The target was bacterial dTDP-4-dehydrorhamnose 3,5-epimerase: MKPGEPMTNDGTKDAQTVSPDGRMLHDLIEGVRVHEMSNIITRNGVTTEIVRPEWDIGRLAIQHMIHVSLHAHAISAWHCHHLQTDRIFVTEGTLRVVLFDDREGSSTRGKVNVLHLSRMRPSTLLIPPFVWHGIQNIENRTSGFINFFDYAYCYENPDEWRLPADTDAIPYRFSRN

The starting design was a 63-residue minibinder: SFDDIQAALNALGKASPELKREFDERLRAFFGIDPDEFTEETYERHRRDIRMMLAALQARARS

The site lay mainly in target loops, where Leu83, Pro129, Phe130 and Tyr151 offered nonpolar surface and Asp102 to Gly105 formed a polar stretch. The binder met it with its second and third helices. Every structure and binding outcome here was computed, and none was measured. Each candidate was compared with the reference, the best design up to that point.

## Candidate 1

Binder leucine 57, which rested against target Leu83 from the third helix, was changed to lysine. Introducing lysine brought a decline in predicted binding. No reliable pose emerged, but a charged side chain probably made a poor partner for the target's leucine.

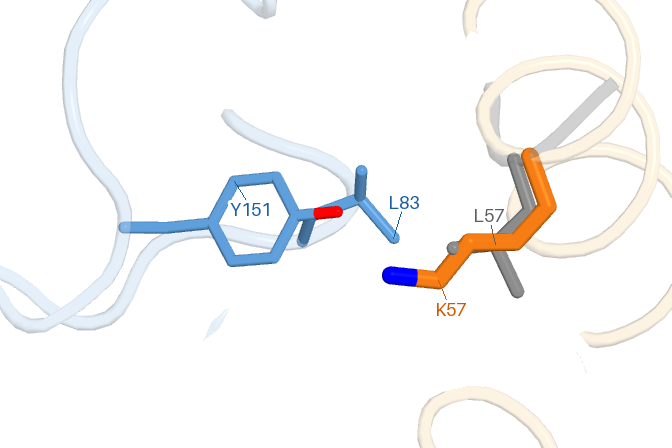
Leucine 57 to lysine, overlaid on the reference pose, with the old side chain gray, the new one orange, and target Leu83 and Tyr151 blue. Dashes in these pictures mark polar contacts in a single prediction; a bond that most other predictions lack is treated as absent in the text.

## Candidate 2

This candidate changed arginine 48 to tyrosine and arginine 60 to leucine. Arg48 had formed a salt bridge and a hydrogen bond with target Asp102, while Arg60 had touched target Tyr151 and Cys154 and hydrogen-bonded to the Ala152 backbone.

I'd call the pair a loser for predicted binding. The binder could not be placed with confidence. Losing the arginines' polar contacts may have mattered, though neither change was tested alone.

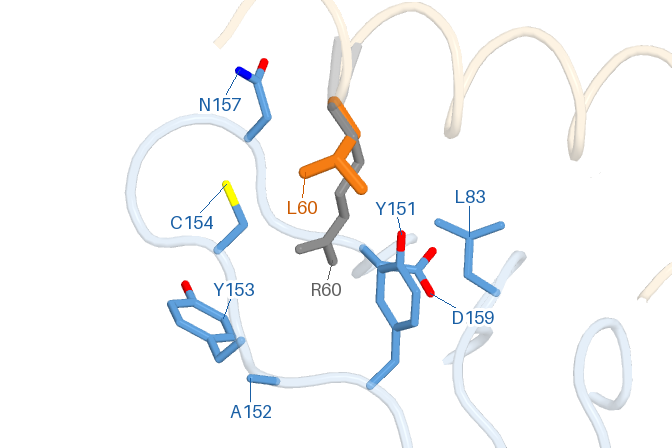
Arginine 60 to leucine, overlaid on the reference pose near target Tyr151, Ala152 and Cys154.

## Candidate 3

Next came leucine 57 to glutamate, again at the contact with target Leu83. The computed binding verdict was unfavorable. The pose was uncertain, but a carboxylate is costly to strip of water, which could explain a penalty beside nonpolar surface.

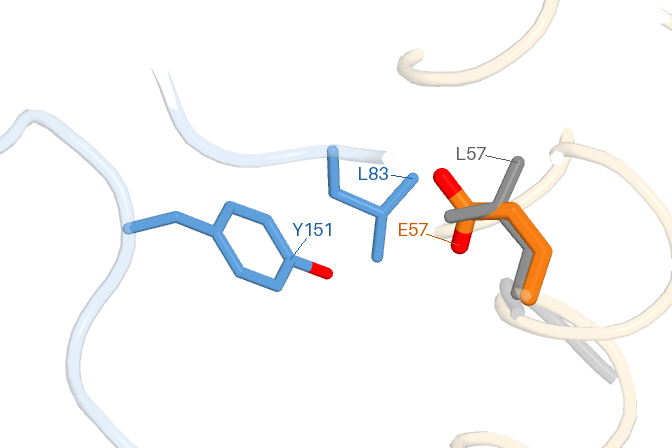
Leucine 57 to glutamate, overlaid on the reference pose beside target Leu83 and Tyr151.

## Candidate 4

Glutamate 22 to glutamine was paired with methionine 52 to proline. The old residues had leaned on target Tyr151 and His82, respectively. With these swapped in, the design ended up a weaker binder in the prediction, with no dependable pose. Proline was the natural suspect, since it interrupts a helix's backbone hydrogen bonds, but its effect was not isolated.

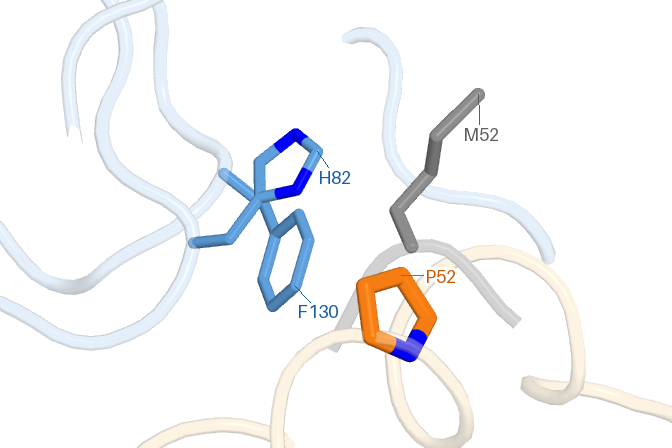
Methionine 52 to proline, with target His82 and Phe130.

## Candidate 5

In the second helix, arginine 26 was changed to lysine. The arginine had lain against target Leu83 and Tyr151 and hydrogen-bonded to the Leu83 backbone. What happened to predicted binding was that it went up, and this candidate became the reference.

Lys26 kept the Tyr151 contact and formed a salt bridge with target Asp150, although binder Arg60 left target Cys154. The shorter side chain may have positioned its charge better for that aspartate.

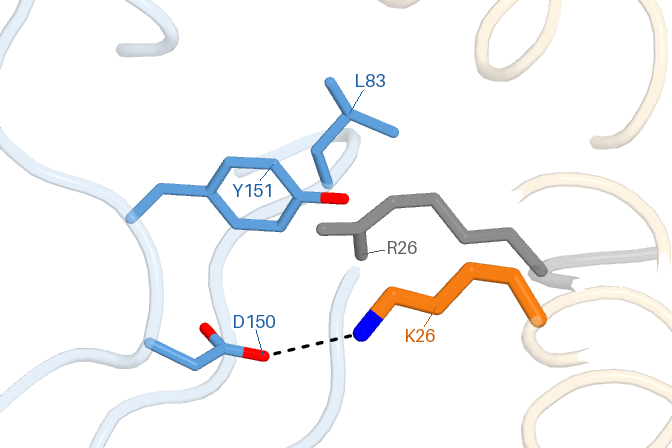
Arginine 26 to lysine, with target Leu83, Asp150 and Tyr151.

## Candidate 6

The third helix received aspartate 49 to serine and alanine 59 to methionine. Asp49 had touched target Phe130 and hydrogen-bonded to the Glu104 backbone, whereas Ala59 had only grazed target Asn157.

After these changes, the binder showed a large loss in predicted affinity relative to the reference. There was no trustworthy pose, and this result alone could not divide the blame.

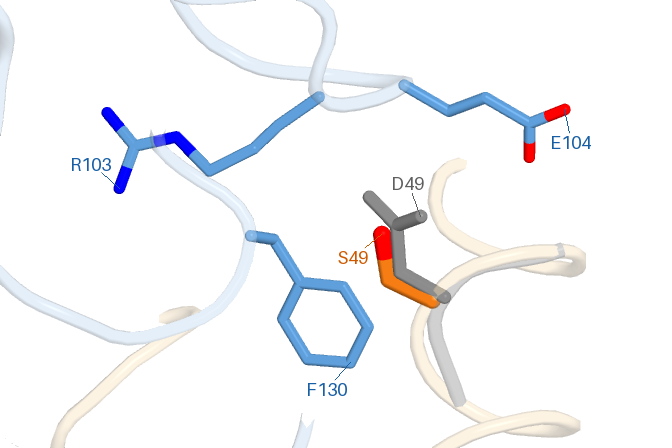
Aspartate 49 to serine, overlaid on the reference pose near target Arg103, Glu104 and Phe130.

## Candidate 7

Histidine 46 to tyrosine came with arginine 60 to glutamine. His46 had contacted target Gly105 and hydrogen-bonded to the Glu104 backbone, and Arg60 had rested on target Tyr151. Introducing both gave a decline in modelled binding. The new contacts were unresolved, so extra bulk at 46 and shorter reach at 60 remained only possible causes.

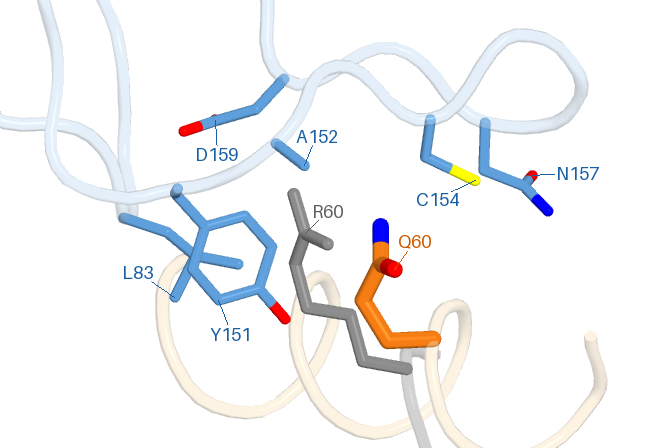
Arginine 60 to glutamine, with target Leu83, Tyr151 and Ala152.

## Candidate 8

Here the changes were methionine 53 to glutamate and leucine 57 to glutamine, at the contacts with target Phe130 and Leu83, respectively. I'd call this combination a heavy loser for predicted binding. No convincing pose was found. Making two successive helical turns polar probably spoiled the face that covered those hydrophobic residues.

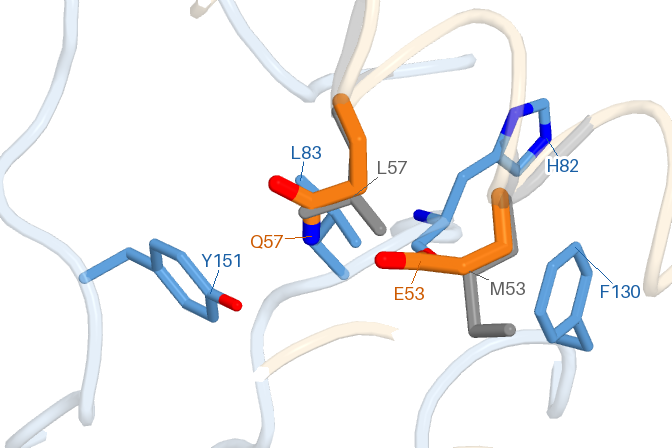
Methionine 53 to glutamate and leucine 57 to glutamine, overlaid on the reference pose near target Leu83 and Phe130.

## Candidate 9

Binder methionine 52, which sat against target His82 and Phe130, was changed to leucine. The predicted binding verdict was favorable, and Leu52 joined Lys26 in the reference.

Leucine touched the same two rings, while binder Phe31 lost contact with target Phe130, so the contacts did not explain the gain. Perhaps the less flexible leucine gave up less freedom on binding.

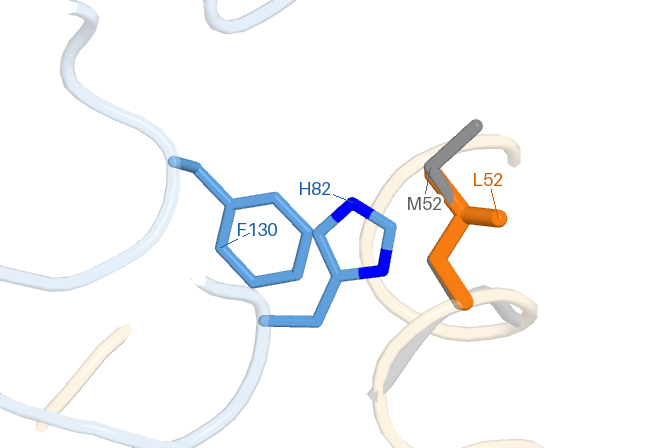
Methionine 52 to leucine, with target His82 and Phe130.

## Candidate 10

Leucine 57 to glutamate was tried on the updated reference, where the leucine still met target Leu83. With glutamate swapped in, the design ended up a weaker predicted binder.

Glu57 stayed against Leu83 and hydrogen-bonded to target Tyr151. Other contacts also appeared, but binder Glu22 lost its hold on Tyr151, and binder Arg48 lost its salt bridge to target Asp102. The gains apparently could not repay those losses and the cost of placing charge beside a leucine.

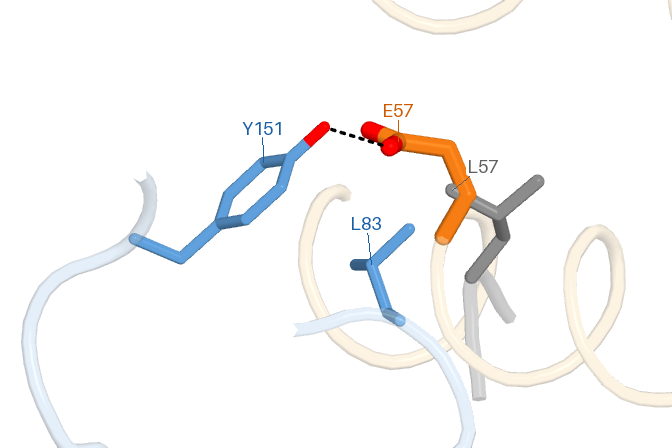
Leucine 57 to glutamate, with target Leu83 and Tyr151.

## Candidate 11

Aspartate 49, which lay against target Phe130, was now changed to serine alone. What happened to computed binding was that it fell sharply, leaving no reliable pose. Serine was thus enough to cause a large loss without Met59. The Phe130 contact hardly explained this, though serine may have lacked the reach or charge to organize its surroundings.

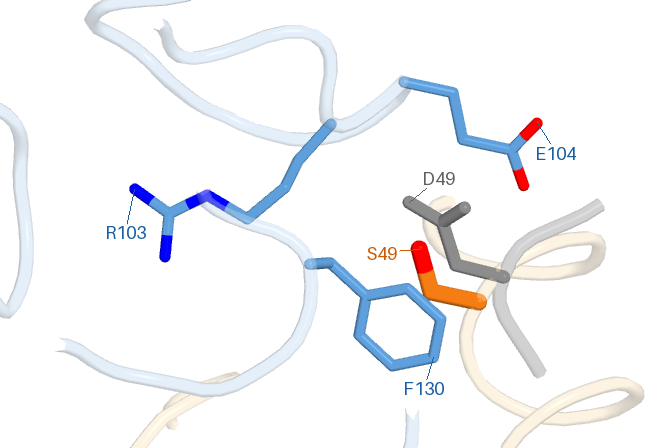
Aspartate 49 to serine, with target Arg103, Glu104 and Phe130.

## Candidate 12

The second helix received alanine 29 to glutamate and phenylalanine 30 to alanine. Ala29 had made no consistent target contact, while Phe30 had covered target Leu83 and Pro129. After both changes, the binder showed a gain in predicted affinity and became the reference.

Glu29 reached target Leu60 and hydrogen-bonded to Thr85, despite the nearby negative charge of Asp150. Ala30 still touched Pro129, and its backbone hydrogen-bonded to target Arg103. Binder Lys26 also gained hydrogen bonds to target Thr85 and the Leu83 backbone. Removing the ring may have let the helix settle closer, but the credit belonged to the pair.

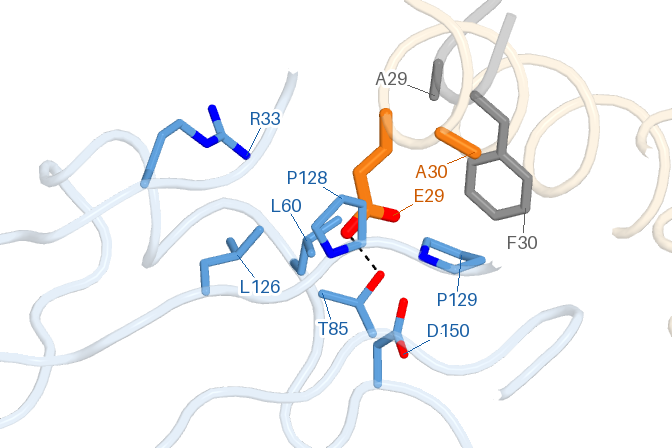
Alanine 29 to glutamate and phenylalanine 30 to alanine, with target Leu60, Thr85, Pro129 and Asp150.

## Candidate 13

Arginine 48 to tyrosine was combined with leucine 52 to phenylalanine. Arg48 had sat near target Arg109, its backbone hydrogen-bonded to Glu104, and Leu52 had touched target His82 and Phe130. Introducing the two rings produced a steep decline in expected binding. The binder's placement was uncertain, and crowding at either position was a plausible cause.

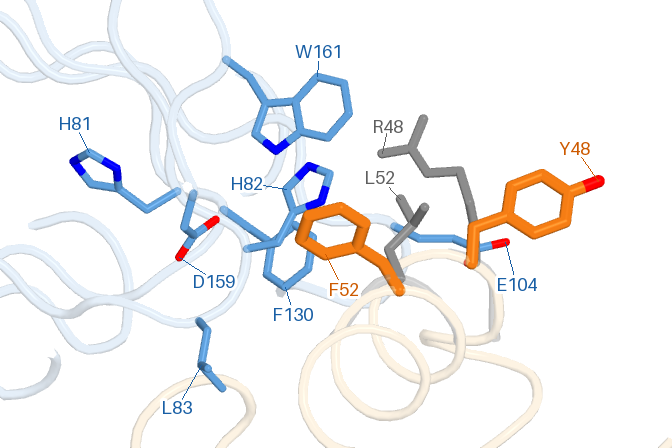
Arginine 48 to tyrosine and leucine 52 to phenylalanine, overlaid on the reference pose near target His82, Glu104 and Phe130.

## Candidate 14

Alanine 30, which touched target Pro129 and bonded through its backbone to Arg103, was changed to lysine. I'd call lysine a loser for modelled binding.

Lys30 formed a hydrogen bond with target Thr85 and a salt bridge with Asp150. However, the Arg103 bond disappeared, and binder Lys26 lost its contacts with target Leu83 and Thr85. The two lysines seemed to compete for one patch.

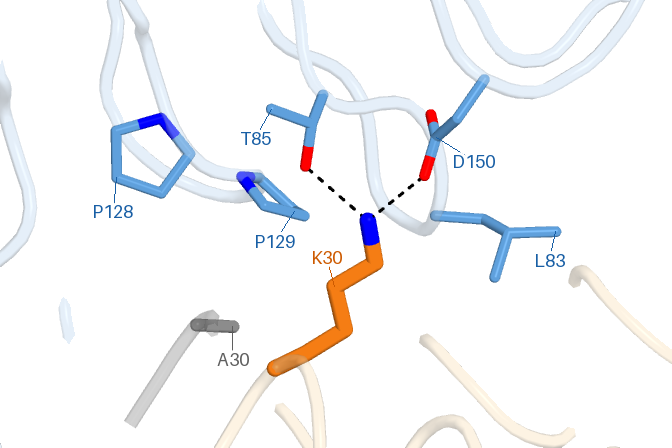
Alanine 30 to lysine, with target Thr85, Pro129 and Asp150.

## Candidate 15

Glutamate 22 to glutamine was paired with lysine 26 to leucine. Glu22 had touched and hydrogen-bonded to target Tyr151. Lys26 had lain against target Leu83 and Tyr151, with hydrogen bonds to Thr85 and the Leu83 backbone and a salt bridge to Asp150. For this pair, the predicted binding verdict was favorable, and both changes entered the reference.

Gln22 preserved the Tyr151 interactions, and Leu26 kept only the nonpolar contacts. Binder Glu29 gained a salt bridge with target Arg33, and binder Phe31 reached target Arg103, although binder Glu25 came near the like charge of target Asp150. Leucine may have suited its hydrophobic neighbors better, but neither change was isolated.

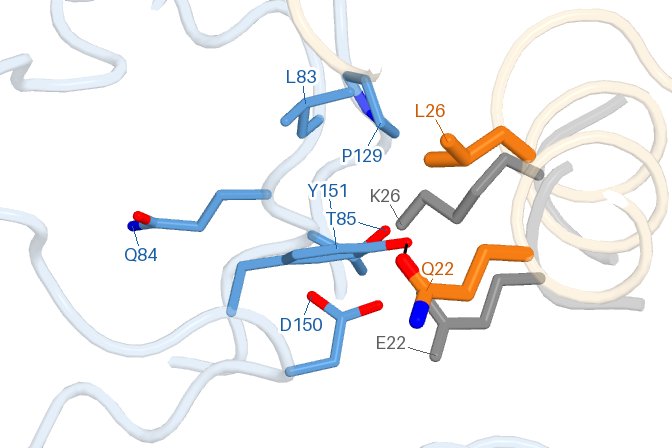
Glutamate 22 to glutamine and lysine 26 to leucine, with target Leu83, Thr85, Asp150 and Tyr151.

## Candidate 16

Alanine 30 to glutamate came with methionine 53 to leucine. Ala30 had contacted target Pro129 and Arg103, and Met53 had rested on target Phe130. With these swapped in, the design ended up a far weaker binder by prediction.

The new residues still met Pro129 and Phe130, but the binder shifted. The Arg103 hydrogen bond vanished, binder Glu25 left target Leu60, and binder Leu26 left target Tyr151. Either a larger, charged residue at 30 or branching at 53 could have displaced it.

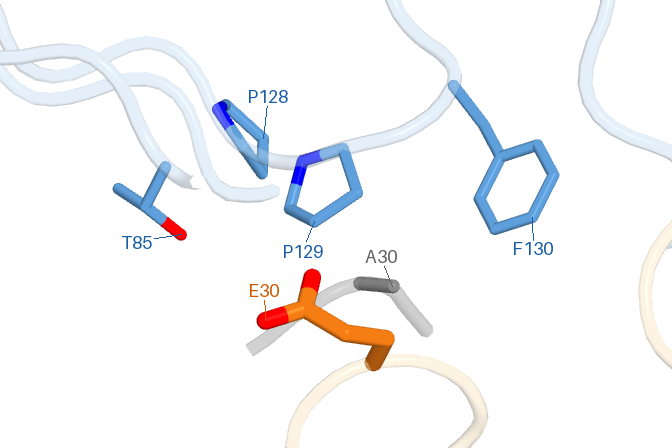
Alanine 30 to glutamate, with target Thr85, Pro128, Pro129 and Phe130.

## The resulting design

The best design overall was candidate 15: SFDDIQAALNALGKASPELKRQFDELLREAFGIDPDEFTEETYERHRRDIRLMLAALQARARS

It differed from the start by Gln22, Leu26, Glu29, Ala30 and Leu52. Its predicted binding was far better, and its interface was modelled with confidence.

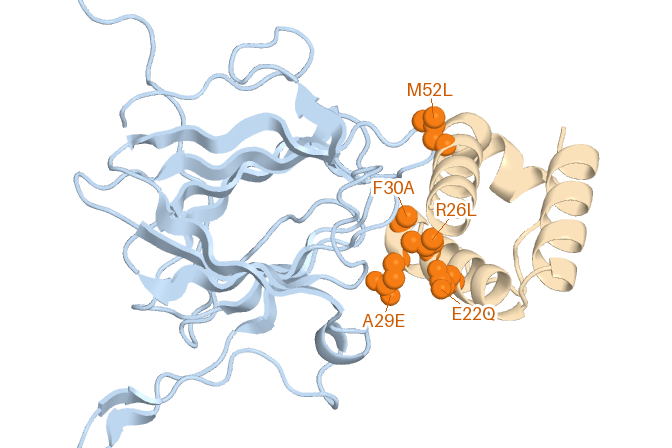
The whole final complex, with the target pale blue, the binder pale orange and the side chains that differ from the start as orange spheres.

The predictions favored a nonpolar center, with binder Leu26 and Leu57 on target Leu83, Leu52 against target His82 and Phe130, and Met53 on Phe130. Around it, they favored binder Gln22 hydrogen-bonding to target Tyr151, an acidic residue at 29 facing target Arg33, and a small one at 30 beside target Pro129, although the choices at 22 and 26, and at 29 and 30, were supported only as pairs. They also favored keeping binder Asp49 and, less certainly, His46, Arg48 and Arg60.

They argued against charge at binder position 57, serine at 49 and lysine at 30, and, from paired changes only, against proline or phenylalanine at 52, glutamate at 30 and replacing Met53. At this site, a new polar bond was not expected to help if it disturbed the contacts around it.